Q: What surface of the target does this nanobody cover? The target is a Mor transcription activator domain-containing protein from Alphaproteobacteria.

Target sequence: MTAHPLDGVPASLIDVAETLGLRVALKLLQEYAGIEVPVPKHPDETHPFIRALGREDGYALCRMLGGNAIYVPNRKKGAKSDVLALQAVGKNREEIARILGISQRHVRRVANQDKPRQGDLFGT

Starting nanobody: EVQLLESGGGEVQPGGSLRLSCAASGFTIRNYMMSWYRQAPGKQREWVSIIFGATFTGYAESVKGRFTISRDNAKNTLYLQMSSLRAEDTAVYYCARLLPDAGSYVNPNNVEYWGQGTLVTVKP

In silico complex, binder last:
């Protein structure tokens, strides 16, 4: 079996895919694209993770990651959307780079893409 | 500042329909567990419905099949479509944003912000 079954899995979900299985990671991508999802330490049977992933996988996700948050990238909107979403929840450049699996320089470049160029600021 | 403003309540005959709206400001509703609760006269506030993520919805057994939660992310507005209304559905209905790391959504103590409420009266 090649490692290519994980090539559609963002860096932030690789540990989930390896520990709990690709299907769990793909369900998270389907449900929570573009959201930083807090993972509860103490879910009950009503929690969306338990209801959406099933009892076994839902509780396993919470045991693995309870007390943390997972950013689920929006694969269809590209890196700028993900960088802006993570900035909005207070992540710094180093954290964003780690979560998304890109360089800090790349994060900075993407965050600055729409800034006006100096020579274009004055048209009278 | 976070605000939740419910509307759409009123009087209706048994078997009738109403749609409640909750306009949210100060945050993006797509990013949060959003719920409806209700409080009948002399009763404790009880959970009615939840929406979170791309497809997750949940309903109290007493309303399942009759009520539908939805949202319009472009308008930042939560809805509750109520049909086949009964006298026991008479209550003040509240829009709610849950704590991000809540382990349960049926416990009103996990609500971070409440709306002002809108009264629904089903005539006997």
């Amino acid at each position: 079996m090649t490692a290519h079954p994980l090539d559609g899995v963002p860096a932030s979900l690789i540990d989930v895919a390896e520990t709990l299985g690709l299907r769990v990671a793909l369900k998270l991508l389907q449900e929570y694209a573009g959201i930083e999802v807090p993972v509860p330490k103490h879910p009950d049977e009503t929690h969306p993770f338990i209801r959406a992933l099933g009892r076994e996988d839902g509780y396993a996700l919470c045991r693995m990651l309870g007390g943390n948050a997972i950013y689920v990238p929006n694969r269809k909107k590209g890196a700028k959307s993900d960088v802006l979403a993570l900035q909005a929840v207070g992540k710094n450049r180093e954290e964003i780079a780690r979560i998304l699996g890109i360089s800090q320089r790349h994060v900075r470049r993407v965050a600055n893409q729409d800034k006006p160029r100096q020579g274009d600021l004055f048209g009278t | 500042e976070v605000q939740l403003l419910e509307s759409g309540g009123g009087e209706v005959q048994p078997g009738g329909s109403l749609r409640l709206s909750c306009a949210a400001s100060g945050f993006t509703i797509r990013n949060y567990m959003m719920s409806w609760y209700r409080q009948a006269p002399g009763k404790q506030r009880e959970w009615v419905s939840i929406i979170f993520g791309a497809t997750f919805t949940g309903y109290a057994e007493s309303v399942k099949g009759r009520f539908t939660i939805s949202r319009d992310n472009a308008k930042n507005t939560l809805y509750l479509q109520m049909s086949s209304l009964r006298a026991e559905d008479t209550a003040v209905y509240y829009c709610a944003r849950l704590l991000p790391d809540a382990g349960s959504y049926v416990n009103p103590n996990n609500v971070e912000y409440w709306g002002q409420g809108t009264l629904v009266t089903v005539k006997p």

A: It covers a patch built from helical residues such as Glu31, Tyr32, Pro48 and Arg51, a strand carrying Ile35, Val37 and Pro38, and a loop containing Asp44, Thr46 and His47. Numbering runs sequentially along each chain, with no antibody scheme. All structures and outcomes here are computed, not measured. Each step is compared with the template, meaning the best design so far.

Q: How does Gly53 to Ile, in the binder's CDR2, compare with the starting template?

A: It probably underperforms by a wide margin, so glycine stays. Gly53 grazes the target's Glu31, Tyr32 and Ile35, and with isoleucine no reliable binding arrangement emerges. There may be too little room for a branched side chain.

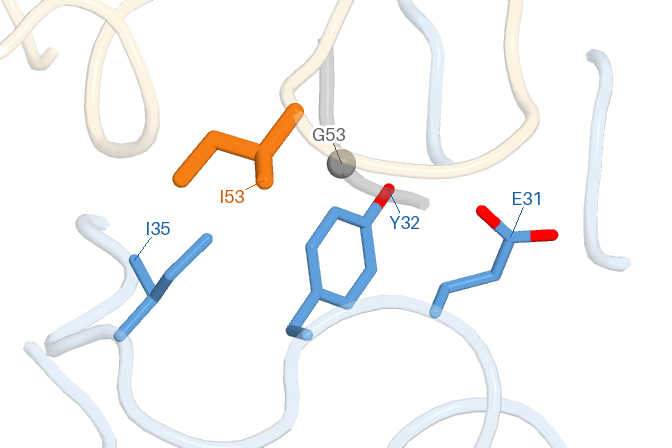
Gly53 to Ile, overlaid on the template's pose, with the old residue gray, the new one orange, and target Glu31, Tyr32 and Ile35 blue. Here and below, any dashes link polar atoms that lie close in one sampled model; only those that persist from model to model count as bonds in the text.

Q: I only want replacements that improve binding. Does Thr55 to Val, in CDR2, qualify?

A: It doesn't; predicted binding drops sharply. Thr55 hydrogen-bonds to the target's Glu31 through backbone and side chain, whereas the valine variant cannot be placed with confidence. Valine has a similar shape but no hydroxyl, which suggests that the polar contact matters.

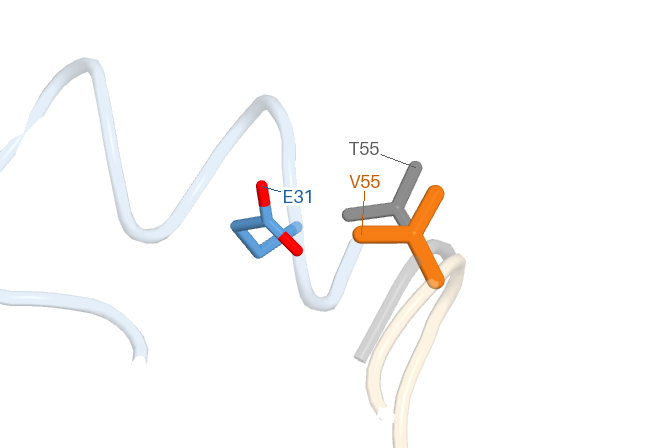
Thr55 to Val, beside target Glu31.

Q: What is the expected outcome of Gly53 to Arg?

A: Binding is likely to be severely impaired. Glycine's light contact with the target again gives way to an uncertain pose. Since a flexible, charged side chain fares as poorly as a hydrophobic one, this spot may need glycine's small size or backbone freedom.

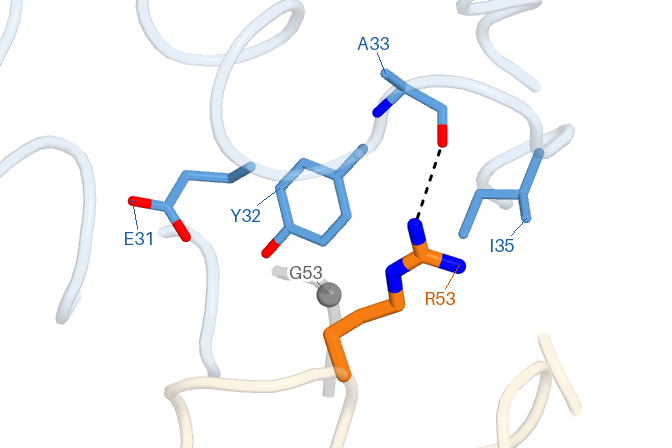
Gly53 to Arg, with target Glu31, Tyr32, Ala33 and Ile35.

Q: How would Phe52 to Tyr, also in CDR2, change the interaction?

A: It is predicted to strengthen it, and Tyr52 enters the template. Phenylalanine rests against the target's Tyr32, Val37 and Pro48; tyrosine keeps the Tyr32 and Pro48 contacts but loses Val37. Its ring still suits those cyclic side chains, but no new hydrogen bond appears, so the contacts leave the gain unexplained.

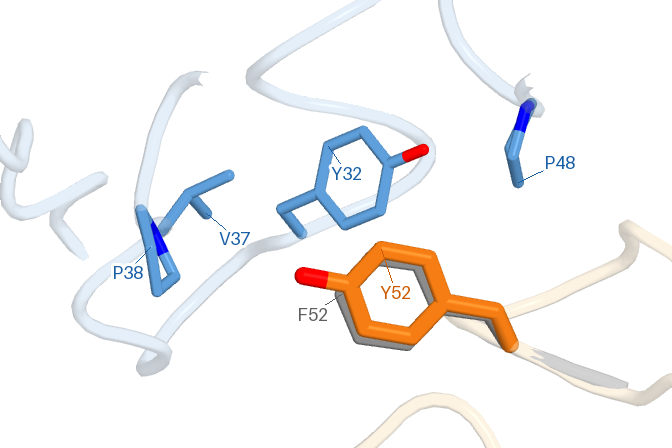
Phe52 to Tyr, among target Tyr32, Val37, Pro38 and Pro48.

Q: How does Tyr105 to Asn, in CDR3, measure up against the template?

A: It probably falls far short. Tyr105 lies against the target's Thr46, His47 and Pro48 and hydrogen-bonds to the Thr46 backbone. With asparagine, the binder finds no convincing position. Although polar, the new side chain is presumably too short to cover that surface.

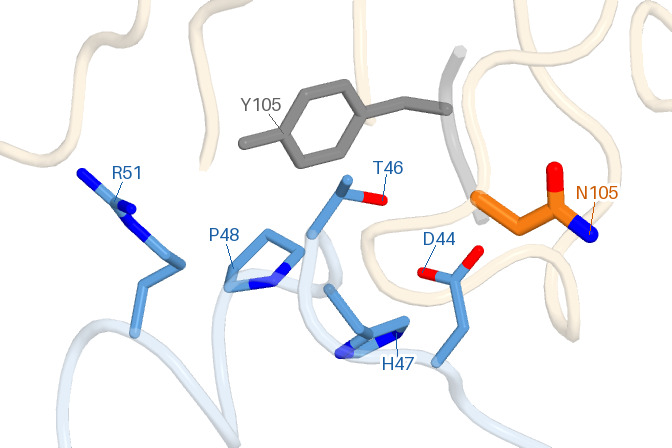
Tyr105 to Asn, overlaid on the template's pose, with target Asp44, Thr46, His47, Pro48 and Arg51.

Q: Does Phe56 to Met, in CDR2, make the cut?

A: No; computed binding goes down steeply. Phe56 sits against the target's Pro48 and Arg51, while methionine leaves the pose unresolved. A flat aromatic face pairs well with proline and arginine, and a flexible chain may be a poor substitute despite being hydrophobic.

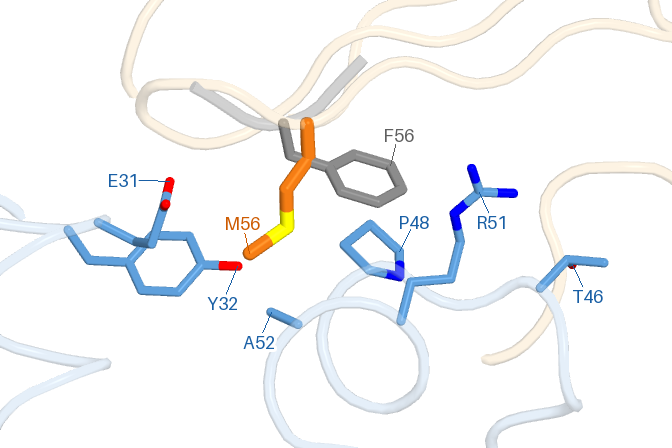
Phe56 to Met, with nearby target residues including Tyr32, Pro48 and Arg51.

Q: What should I expect from Tyr105 to Phe?

A: Likely weaker binding, so tyrosine stays. The ring still meets the target's Thr46, His47 and Pro48, but the hydrogen bond to the Thr46 backbone disappears. Because only the hydroxyl is removed, that bond is the natural explanation.

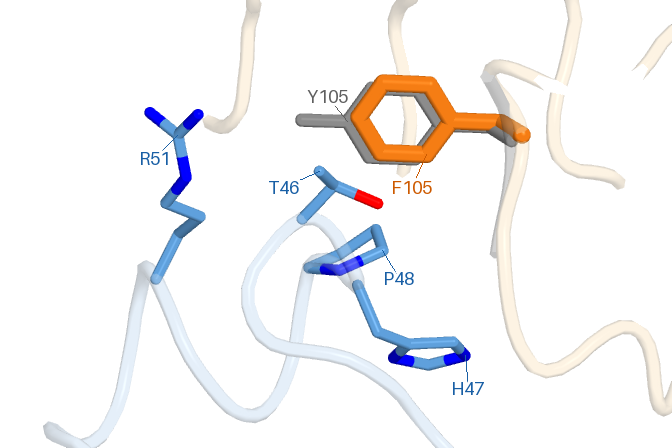
Tyr105 to Phe, with target Thr46, His47, Pro48 and Arg51.

Q: What would Asn110 to Lys, in CDR3, do to the interaction?

A: It would strengthen it, according to the prediction, and Lys110 is carried forward. Neither residue makes lasting contact with the target, and elsewhere the binder's Tyr105 loses its packing against target His47. These contacts don't account for the improvement.

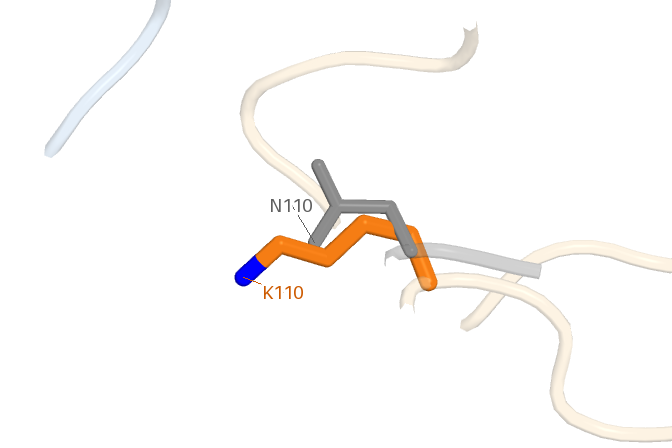
Asn110 to Lys, with no target residue near enough to draw.

Q: How do you rate Val106 to Pro, in CDR3, against the template?

A: It probably performs much worse. Val106 has no consistent contact with the target, yet proline leaves no dependable pose. Proline restricts the backbone and removes an amide hydrogen, so it could distort the loop that presents neighbouring Tyr105.

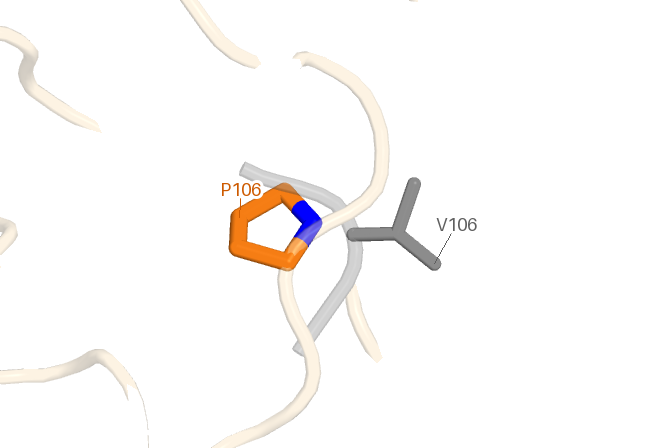
Val106 to Pro, with no target residue within drawing range.

Q: Does Gly58 to Asn, in CDR2, earn a place?

A: It does; predicted binding goes up, and Asn58 joins the template. Glycine makes no persistent contact, while asparagine just brushes the target's Thr46 and Arg51. Meanwhile the binder's Tyr105 gains a further hydrogen bond to target Thr46 and stops packing against Pro48. The benefit may therefore be indirect, through how Tyr105 sits.

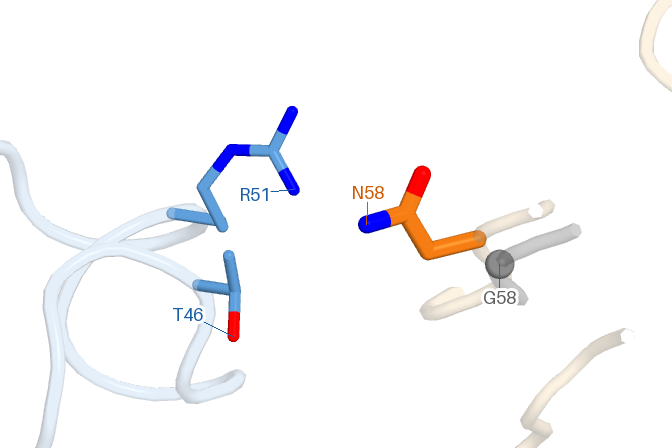
Gly58 to Asn, near target Thr46 and Arg51.

Q: What is the forecast for Tyr52 to Met?

A: Binding is likely much poorer than the template's. Tyr52 nestles against the target's Tyr32 and Pro48, and the methionine variant has no trustworthy placement. Both phenylalanine and tyrosine support a defined pose here, which points to a need for an aromatic ring.

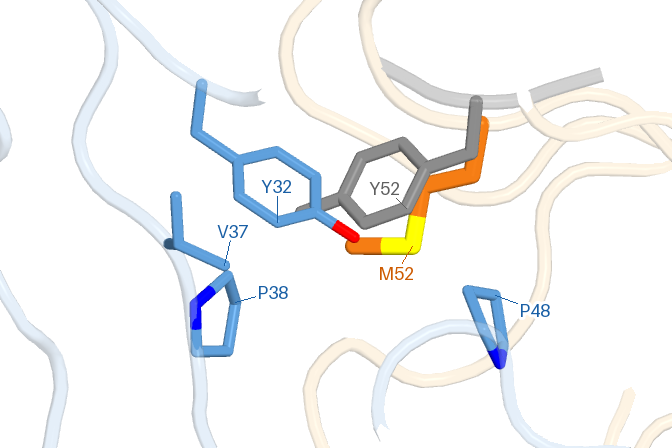
Tyr52 to Met, among target Tyr32, Val37, Pro38 and Pro48.

Q: How would Ser104 to Arg, in CDR3, alter the interaction?

A: It is expected to weaken it greatly. Ser104 hydrogen-bonds to the target's Asp44 in the starting design but only skims it in this template. Arginine might seem a good partner for that acid, yet no clear pose results. Its bulk may not fit this part of the loop.

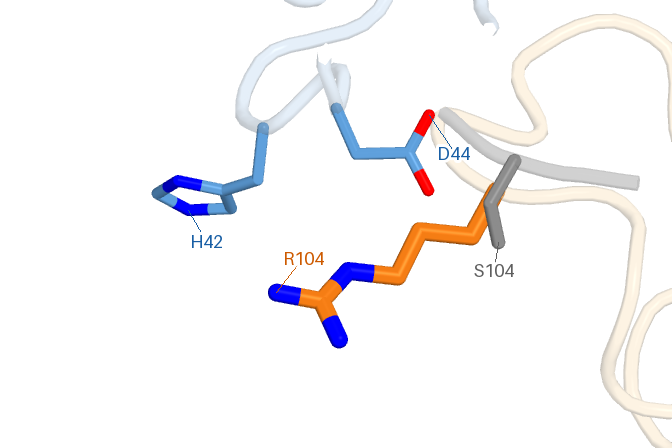
Ser104 to Arg, near target His42 and Asp44.

Q: How does Tyr105 to Phe compare now that the template carries Lys110 and Asn58?

A: It probably underperforms heavily, a larger setback than before. Tyr105 now hydrogen-bonds to both the backbone and side chain of target Thr46, and phenylalanine retains only the packing there. With the ring no longer resting on target His47 and Pro48, the position plausibly depends more on its hydroxyl.

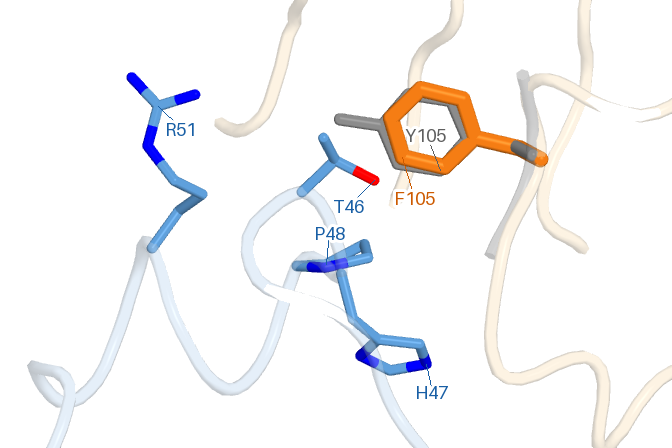
Tyr105 to Phe in the updated template, with target Thr46, His47, Pro48 and Arg51.

Q: Does Ser104 to Tyr qualify as an improvement?

A: It doesn't; modelled binding falls a long way. In place of serine's faint contact with target Asp44, tyrosine packs against and hydrogen-bonds to Thr46 and Arg51, using its backbone for the Thr46 bond. The binder shifts, so its Met33 and Pro100 reach target His47 and its Asp101 meets Pro40. However, hydrogen bonds from binder Ala102 to target His47, Gly103 to Asp44, and Tyr105 to the Thr46 backbone are lost. The new contacts apparently cannot compensate, and, as with arginine, size may be the trouble.

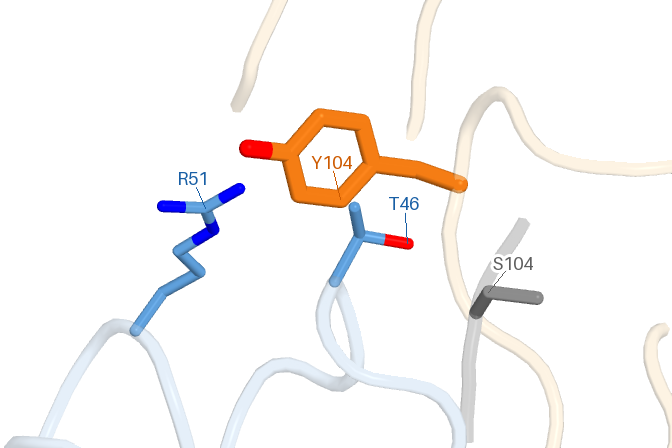
Ser104 to Tyr, with the template overlaid on the new pose beside target Thr46 and Arg51.

Q: What outcome is expected for Ala102 to Leu, in CDR3?

A: Binding is likely to suffer badly, so alanine stays. Ala102 hydrogen-bonds through its backbone to the target's His47, and the leucine variant has no well-defined pose. Leucine offers the same backbone groups, so that contact alone doesn't explain the loss; a larger side chain might reshape the loop.

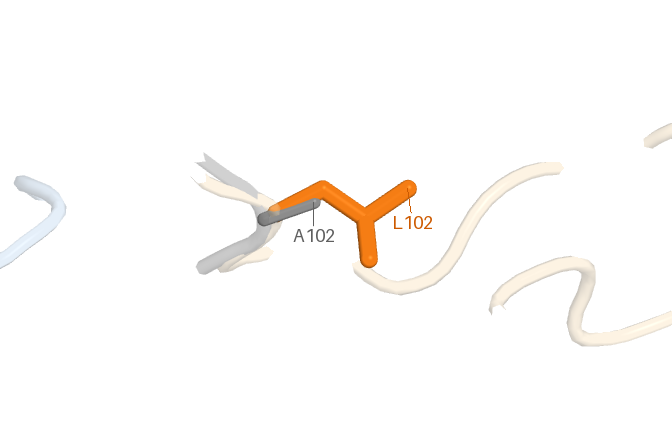
Ala102 to Leu, with no target residue close enough to show.

Q: Which design comes out best overall?

A: The one combining Phe52 to Tyr, Asn110 to Lys and Gly58 to Asn. Its predicted binding is far better than the starting nanobody's, with moderate confidence in the modelled interface.

Final sequence: EVQLLESGGGEVQPGGSLRLSCAASGFTIRNYMMSWYRQAPGKQREWVSIIYGATFTNYAESVKGRFTISRDNAKNTLYLQMSSLRAEDTAVYYCARLLPDAGSYVNPNKVEYWGQGTLVTVKP

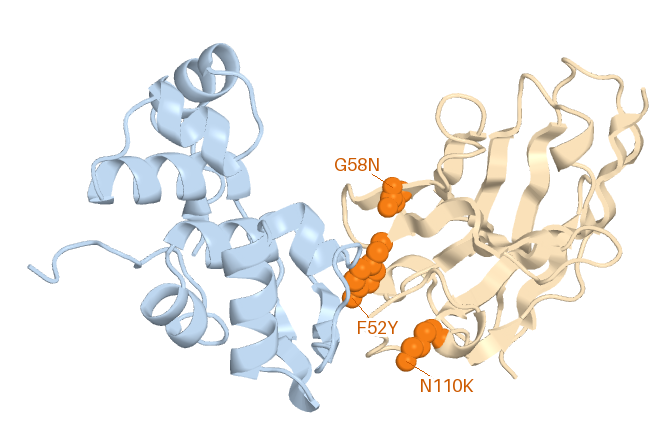
The whole final complex, with the target pale blue, the binder pale orange, and the side chains of binder Tyr52, Asn58 and Lys110 as orange spheres.

Q: What does this target want from a binder?

A: In CDR2, the predictions favor aromatic rings around the target's Pro48: Tyr52, which also meets target Tyr32, and Phe56, which also meets Arg51. They favor glycine at binder position 53 and a hydroxyl at 55, where threonine joins the Ala54 backbone in hydrogen-bonding to target Glu31.

In CDR3, they favor small residues at 102 to 104, where the backbone engages target His47 and Asp44, followed by a tyrosine at 105 that offers both ring and hydroxyl to target Thr46. Binder Asn58 and Lys110 are preferred despite little or no direct contact. The binder's Arg30, Met33 and Pro100 add packing against target Ile35, Pro48 and Pro38, respectively, but their preferences are untested.

The predictions argue against bulky residues at binder positions 53, 102 and 104, methionine in place of the rings at 52 and 56, removing the hydroxyl at 55 or 105, and proline at 106.